# Nanobody mutations against the UPF0102 protein SAR116_1625

Target, SAR116_1625 from Puniceispirillum: MATADHTGSNMPITNRTPHKTSPHKTSKSARFKAAEKAGHLAEARAALWYRLRGFRILARRWHSHVGEIDIIAQRGALLVFCEVKYRQQDIHSASPSTRQQKRITRAASLFMAASPQHHNHQCRFDVILIERKPHALWSRLIPIINAW

Starting nanobody, numbered sequentially along its chain: QVQLVESGGGLVQAGGSLRLSCAVSGRTFGLLHVGWFRQAPGKEREFVAGIMWIVGTTYVADSAKGRFTISRDNAKNSVYLQMDSLKPEDTALYYCAAKGFNSGPGFSSPGGYAYWGQGTQVTVSS

Folding the sequences together gives this model.
């Protein structure tokens, strides 16, 4: 059912401007887009870090029914499964939880099962932490090689 | 870390069957592949069959294809090698081995496996 907004006149009074207490959908959509952009930027920076070190990126956000792997990269006979974490003001553990480690490991097992060409490759799990401290103009990339 | 205990070996006539068991214990969530290897006197250790620990995908060496089946019992954390139509050339010491993601490369190379059992003897008489 179409509902026309017939109050399309220009109102000079600001009490008709949207408040933060009005459409919840608009506020939620804006926060979702910001978080999505931050995640993509963090992953792109981690991927660049690997490429500068001679890795080829095989996949980003590789999906499976048991979990997702943020970056899969290869250099020669070394295959890396990488989790990218973005950390801001609060101090949190850099390591994924045991539950997250198991989920990523299960996803990596599916990747290996689907990829016979990699069966002779050595595997490694890394974490790339993107950290932005309070008052810092730049975020910092902290690689945690062989994280688990 | 990870311990492997084999059982089920023995003496059997050609054409017979045996079922080997490998009990896997310890920190097993990081395992990628569990395999059976065998070593006959005077020969190098060779891959027989393996199973992806988490997802259950199997691989069987050409010499054993169609005769040997590998499986896993998740409740018992055990891996089984069902050996049918046994031949005298299957006579060997059979080892269960496990590799994690951080082990050496390869699923069919002994060098890729960090954990080994003591072995169980299979002898096939003609």
């Amino acid at each position: 059912m179409a509902t026309a907004d017939h109050t399309g006149s220009n109102m000079p009074i600001t009490n008709r401007t949207p408040h933060k207490t009005s459409p919840h959908k608009t506020s939620k959509s804006a926060r979702f887009k910001a978080a999505e952009k931050a995640g993509h930027l963090a992953e792109a920076r981690a991927a660049l870090w690997y490429r500068l070190r001679g890795f080829r990126i095989l996949a980003r956000r590789w999906h499976s029914h048991v979990g997702e792997i943020d970056i899969i990269a290869q250099r020669g006979a070394l295959l890396v499964f990488c989790e990218v974490k973005y950390r801001q003001q609060d101090i949190h553990s850099a390591s994924p939880s045991t539950r997250q480690q198991k989920r990523i490991t299960r996803a990596a097992s599916l990747f290996m099962a689907a990829s016979p060409q990699h069966h002779n490759h050595q595997c490694r799990f890394d974490v790339i932490l993107i950290e932005r401290k309070p008052h810092a103009l730049w975020s910092r990339l902290i690689p945690i090689i062989n994280a688990w | 870390q990870v311990q492997l205990v084999e059982s089920g070996g023995g003496l059997v006539q050609a054409g017979g069957s045996l079922r080997l068991s490998c009990a896997v214990s310890g920190r097993t969530f990081g395992l990628l592949h569990v395999g059976w290897f065998r070593q006959a006197p005077g020969k190098e250790r060779e891959f027989v069959a393996g199973i992806m620990w988490i997802v259950g995908t199997t691989y069987v060496a050409d010499s054993a294809k169609g005769r040997f089946t590998i499986s896993r019992d998740n409740a018992k954390n055990s891996v089984y090698l069902q050996m049918d139509s046994l031949k005298p050339e299957d006579t060997a010491l059979y080892y269960c081995a496990a590799k994690g993601f951080n082990s050496g490369p390869g699923f069919s190379s002994p060098g890729g496996y960090a954990y080994w059992g003591q072995g169980t003897q299979v002898t096939v008489s003609s």

All structures and binding outcomes here are computed, and none has been tested by experiment.

## 1. F101A

How does F101A in the binder's CDR3 affect binding?

Prediction: Very unfavourably; binding suffers greatly. In the parent, F101 lies against target F81, helix residues T105, A108 and S109, and strand residues C123 and F125, while its backbone hydrogen-bonds to C123. With alanine, no reliable binding arrangement emerges. The ring probably anchors the binder between helix and strand, a space a methyl group cannot fill.

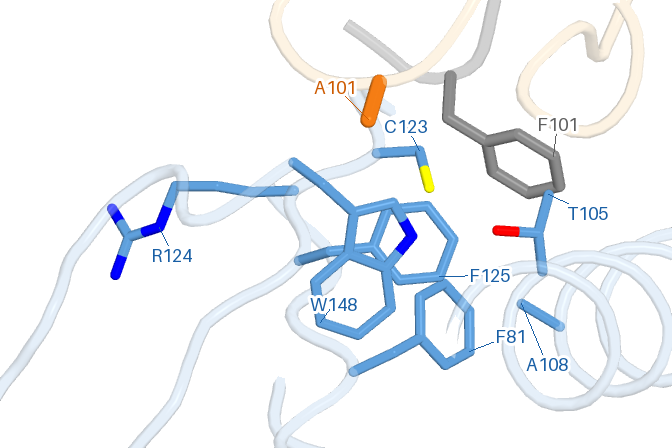
F101A near target F81, T105, C123 and F125, with the old side chain gray, the new one orange and target residues blue. The close-ups each come from a single predicted structure, whose polar contacts are dashed; the text goes by what most predictions agree on, which may be fewer bonds.

## 2. H33R

Does H33R in CDR1 damage binding?

Prediction: It does; binding suffers. Binder H33 has no consistent target contact, whereas arginine hydrogen-bonds to the backbone of target H119 and H121. Other contacts rearrange: binder L32 trades target M112 for C123, and binder I54 loses target R106. The new bonds may come at the cost of disturbed packing along the helix.

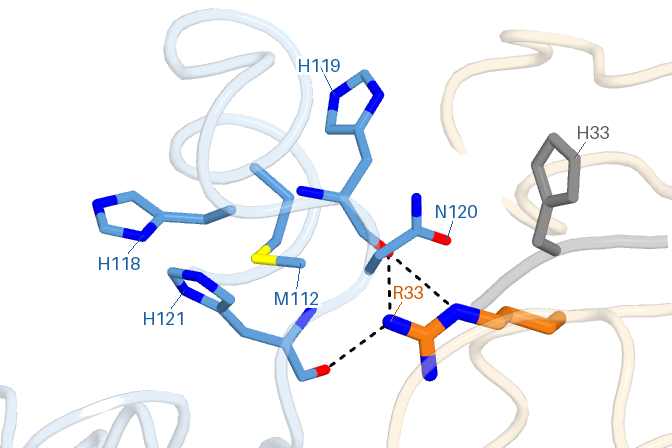
H33R beside target M112, H119 and H121.

## 3. G106R

Does G106R in CDR3 reduce affinity?

Prediction: Yes, affinity seems to fall sharply. Binder G106 makes a backbone-to-backbone hydrogen bond with target H119, and the arginine variant cannot be placed with confidence. Such a close approach may need glycine's small size or its unusual backbone freedom.

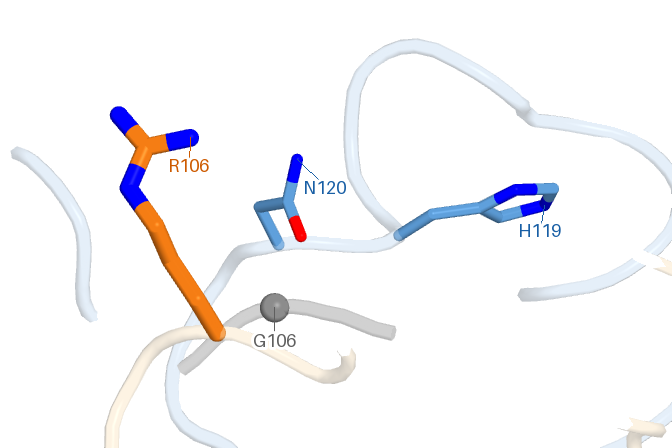
G106R beside target H119 and N120.

## 4. L32R

What effect does L32R in CDR1 have on binding?

Prediction: An unfavourable one; binding weakens. Binder L32 rests on target M112. Arginine instead hydrogen-bonds to the backbone of target H121, and binder M52 also loses its hold on target M112 and A113. Despite some new contacts elsewhere, a polar bond appears to be a poor exchange for nonpolar cover over the methionine.

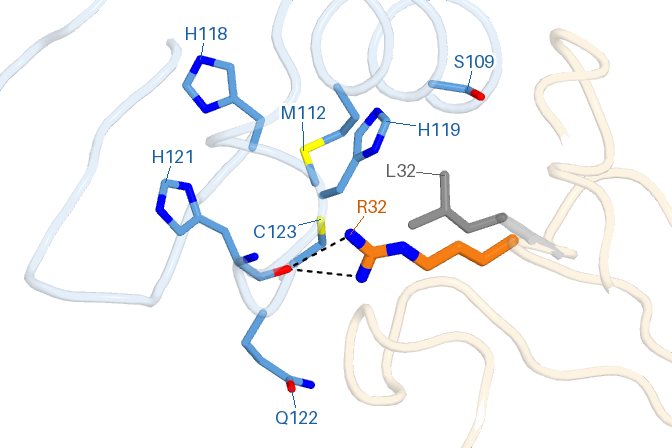
L32R near target M112, H119 and H121.

## 5. I54L

Is I54L in CDR2 harmful to binding?

Prediction: It isn't; binding improves, and this variant becomes the parent. Isoleucine contacts target R106, while leucine reaches both T105 and R106. Binder F29 also gains T105, although CDR3 gives up contacts with target F81, H121 and W148. Moving the side chain's branch one carbon outward plausibly gives a better fit to the helix with the same nonpolar character.

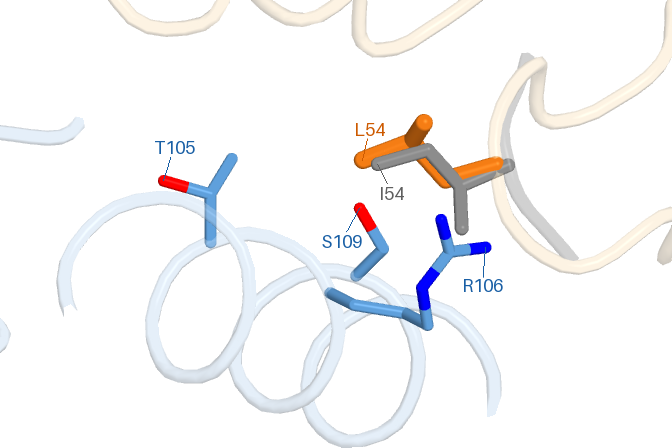
I54L beside target T105, R106 and S109.

## 6. L32F

Does L32F in CDR1 lower affinity?

Prediction: Yes, affinity seems to drop steeply. Phenylalanine keeps leucine's contact with target M112, but binder F101 loses target A108. That small change hardly explains so large a decline, though a rigid ring might crowd the F101 anchor.

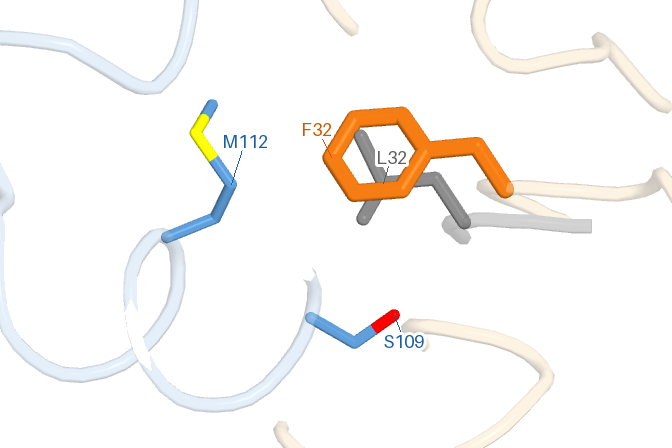
L32F beside target S109 and M112.

## 7. L32T

How does L32T in CDR1 influence binding?

Prediction: Very unfavourably; binding deteriorates badly. Where leucine covers target M112, threonine leaves the complex without a dependable model. It is shorter, more polar and branched next to the backbone, so it may fail to reach the methionine. Going smaller than leucine offers no remedy here.

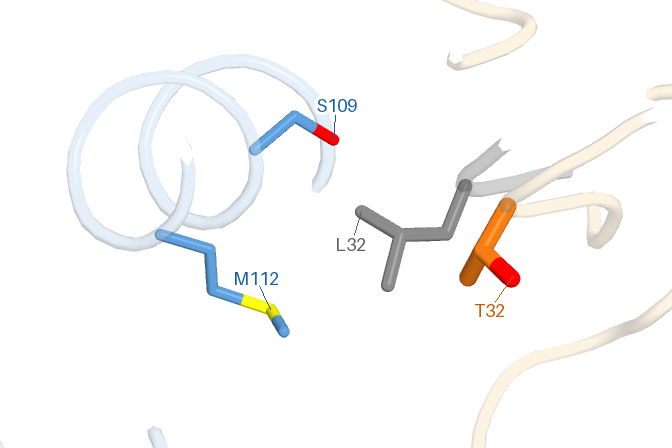
L32T beside target S109 and M112.

## 8. F101L

Does F101L in CDR3 impair binding?

Prediction: It does; binding suffers severely. The parent's ring spans target T105, A108, S109, C123 and F125, but the leucine variant finds no convincing position on the target. Hydrophobicity alone is apparently insufficient, and the site may need the reach and flat face of phenylalanine.

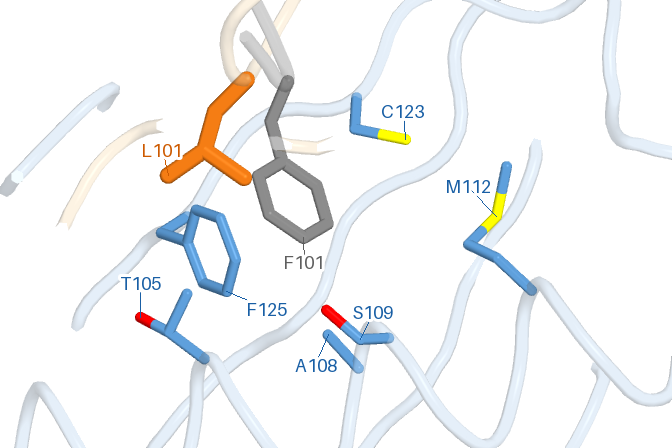
F101L, laid onto the parent's pose, among target T105, A108, C123 and F125.

## 9. L32W

Does L32W in CDR1 cost affinity?

Prediction: Yes, affinity seems to decrease greatly. Tryptophan retains target M112 and extends to C123 and F125, both partners of binder F101. F101 in turn loses target A108 and S109 and its backbone bond to C123. The large ring probably intrudes on the anchor's space, so one residue's extra contacts come at another's expense.

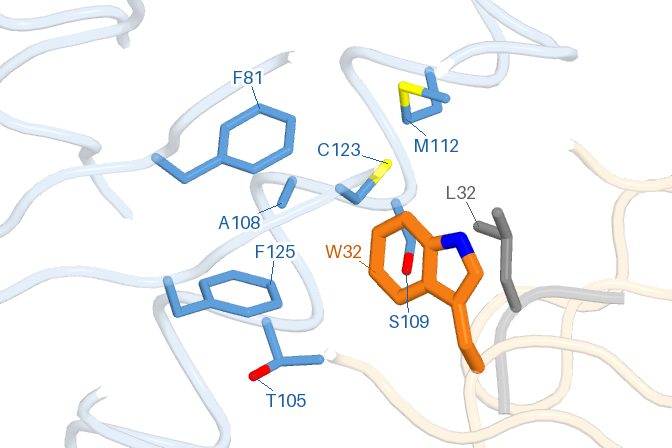
L32W near target M112, C123 and F125.

## 10. F101I

What does F101I in CDR3 do to binding?

Prediction: It is very unfavourable; binding falls away. No trustworthy complex is modelled to replace phenylalanine's packing across the target's helix and strand. Isoleucine thus joins alanine and leucine, supporting the inference that aliphatic side chains cannot stand in for this ring.

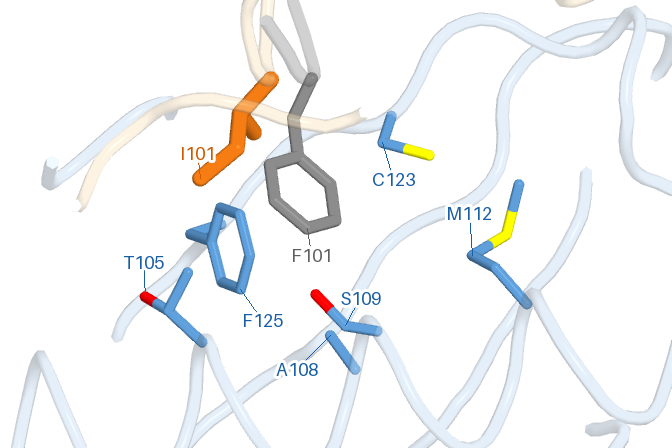
F101I, laid onto the parent's pose, among target T105, A108, C123 and F125.

## 11. L54R

Does L54R in CDR2 damage binding?

Prediction: It does; binding suffers heavily. Binder L54 sits against target T105 and R106, and with arginine the binder's placement becomes uncertain. A long, positively charged side chain is likely to be repelled by R106 and to fit the helix less snugly than leucine.

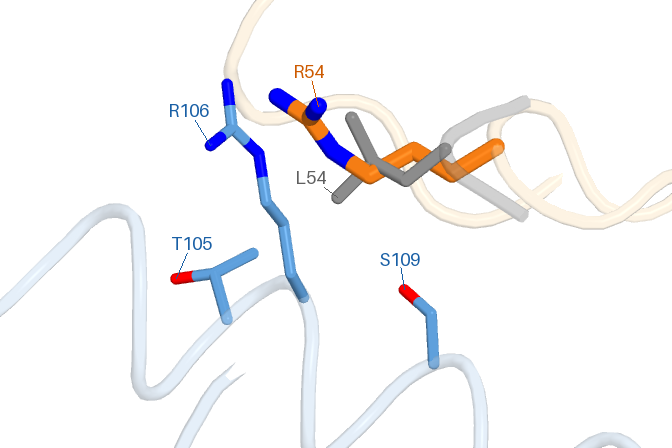
L54R beside target T105, R106 and S109.

## 12. F29N

Does F29N in CDR1 reduce affinity?

Prediction: Yes, affinity seems to decrease. Binder F29 leans on target K102 and T105, whereas asparagine only grazes K102. Lost packing could contribute, but a single substitution cannot distinguish a need for the ring from a poor fit of asparagine itself.

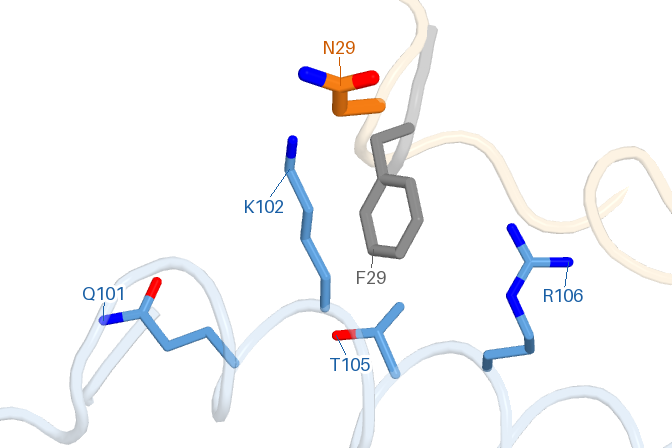
F29N near target Q101, K102, T105 and R106.

## 13. L54D

How does L54D in CDR2 affect binding?

Prediction: Unfavourably; binding declines. Aspartate stays against target R106 but loses T105, and no salt bridge appears despite the opposite charges. Binder F29 also leaves T105, picking up target Q101 and W148. With both charges faring worse than leucine, nonpolar fit seems to matter more here than charge pairing.

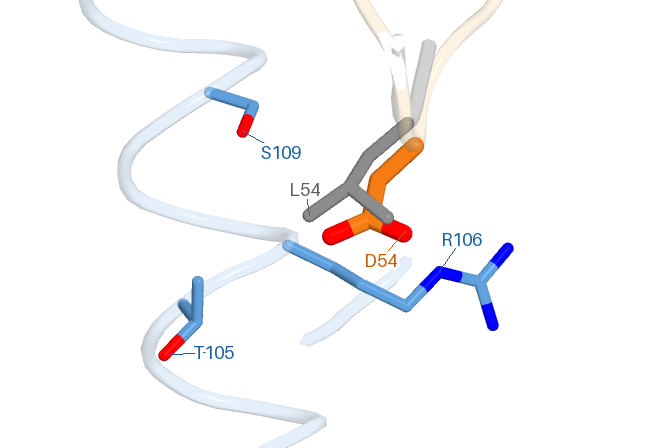
L54D beside target T105, R106 and S109.

## 14. P105A

Is P105A in CDR3 harmful to binding?

Prediction: It isn't; binding improves, making I54L/P105A the parent. Proline only brushes target N120, and alanine is similarly light against H119 and N120. Elsewhere, binder F29 gains target R106. Direct contact explains little of the gain; removing proline's backbone constraint may let the loop settle more comfortably.

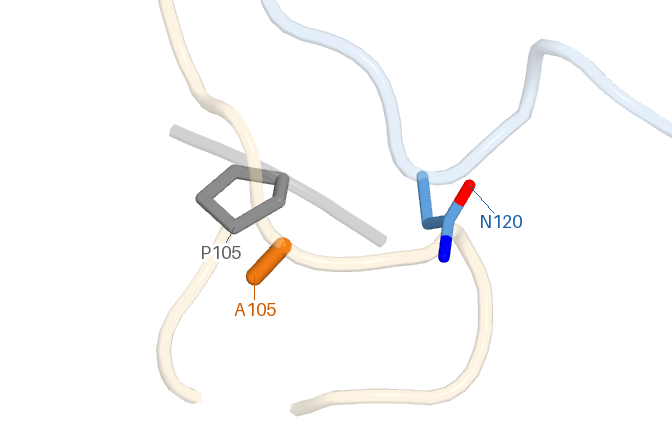
P105A beside target N120.

## 15. S103G

Does S103G in CDR3 lower affinity?

Prediction: Yes, affinity seems to fall markedly. Serine has only a faint contact with target H121 and Q122, and glycine has no steady one. Binder A105 gains a backbone bond to target H119, yet binder L32 and M52 both lose target M112. Serine may support the loop's shape, with glycine's flexibility shifting the wider interface.

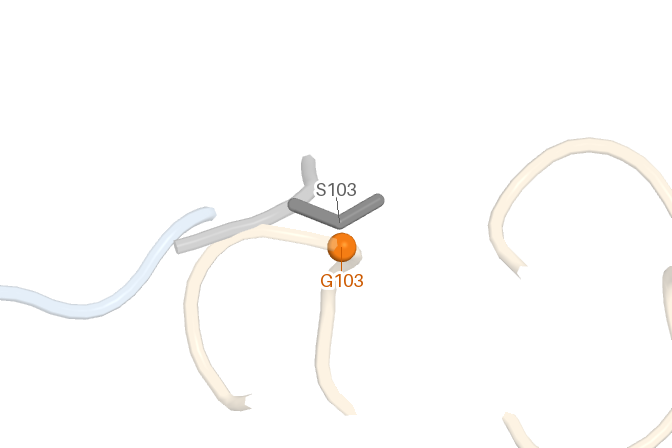
S103G, with no target residue close enough to be drawn.

## 16. F29S

What effect does F29S in CDR1 have on binding?

Prediction: A neutral one; binding is about the same, and the parent is kept. The ring's packing on target K102, T105 and R106 shrinks to a slight touch on T105, so it appears dispensable in this parent. The contacts do not explain why serine is tolerated when asparagine, tested before P105A, is not.

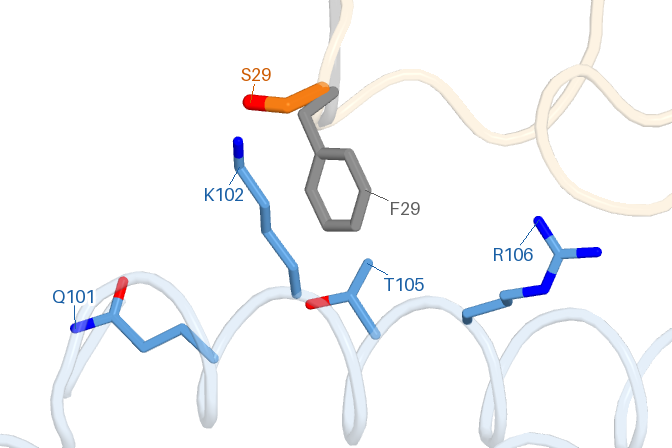
F29S near target Q101, K102, T105 and R106.

## 17. A105Q

Does A105Q in CDR3 impair binding?

Prediction: It doesn't; binding is essentially stable, and the parent stays. Glutamine, like alanine, only skims target H119 and N120. Similar results from such different side chains suggest that the benefit at binder position 105 comes from removing proline.

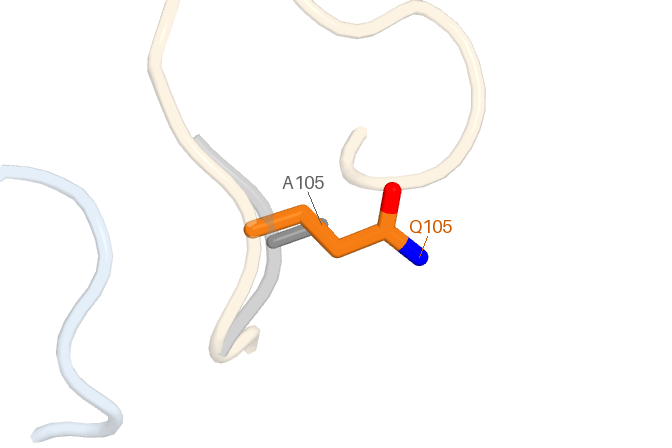
A105Q, with no target residue close enough to be drawn.

## What this target wants from a binder

The best design overall is I54L/P105A. Its predicted binding is far better than that of the starting nanobody, and its interface is modelled with moderate confidence.

Final sequence: QVQLVESGGGLVQAGGSLRLSCAVSGRTFGLLHVGWFRQAPGKEREFVAGIMWLVGTTYVADSAKGRFTISRDNAKNSVYLQMDSLKPEDTALYYCAAKGFNSGAGFSSPGGYAYWGQGTQVTVSS

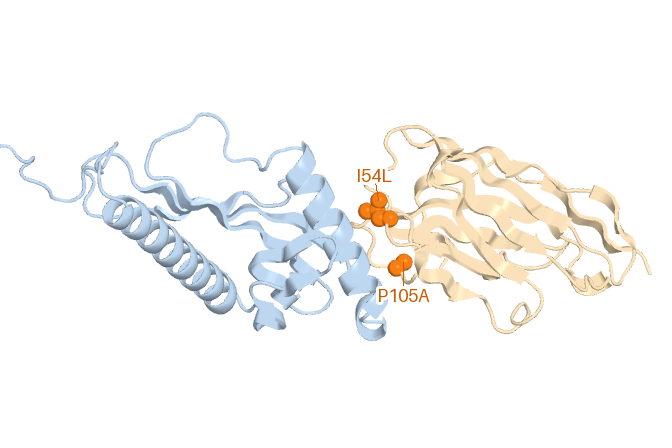
The final complex, with the target pale blue, the binder pale orange and the mutated side chains as orange spheres.

The predictions favor a binder that covers the target helix from K102 to A113 with nonpolar side chains and reaches the neighbouring strand with CDR3. Binder F101 is central, bridging target T105, A108 and S109 to C123 and F125 while bonding to the C123 backbone. None of the aliphatic replacements tried matches it.

Leucine is favored at binder position 32, over target S109 and M112, where aromatic rings, threonine and arginine all fare worse. It is also favored at position 54, against target T105, R106 and S109, ahead of isoleucine and either charge. Binder M52, V55 and T57 extend the helix coverage, and Y59 and F107 meet target H119, but their preferences are untested.

In CDR3, the predictions favor keeping S103 and G106 and having alanine or glutamine rather than proline at 105. Binder position 29 accepts serine despite the lost packing, though asparagine is disfavored. The changes to avoid are those that crowd F101, uncover target M112, or add arginine at binder positions 32, 33, 54 or 106, even when it brings new hydrogen bonds.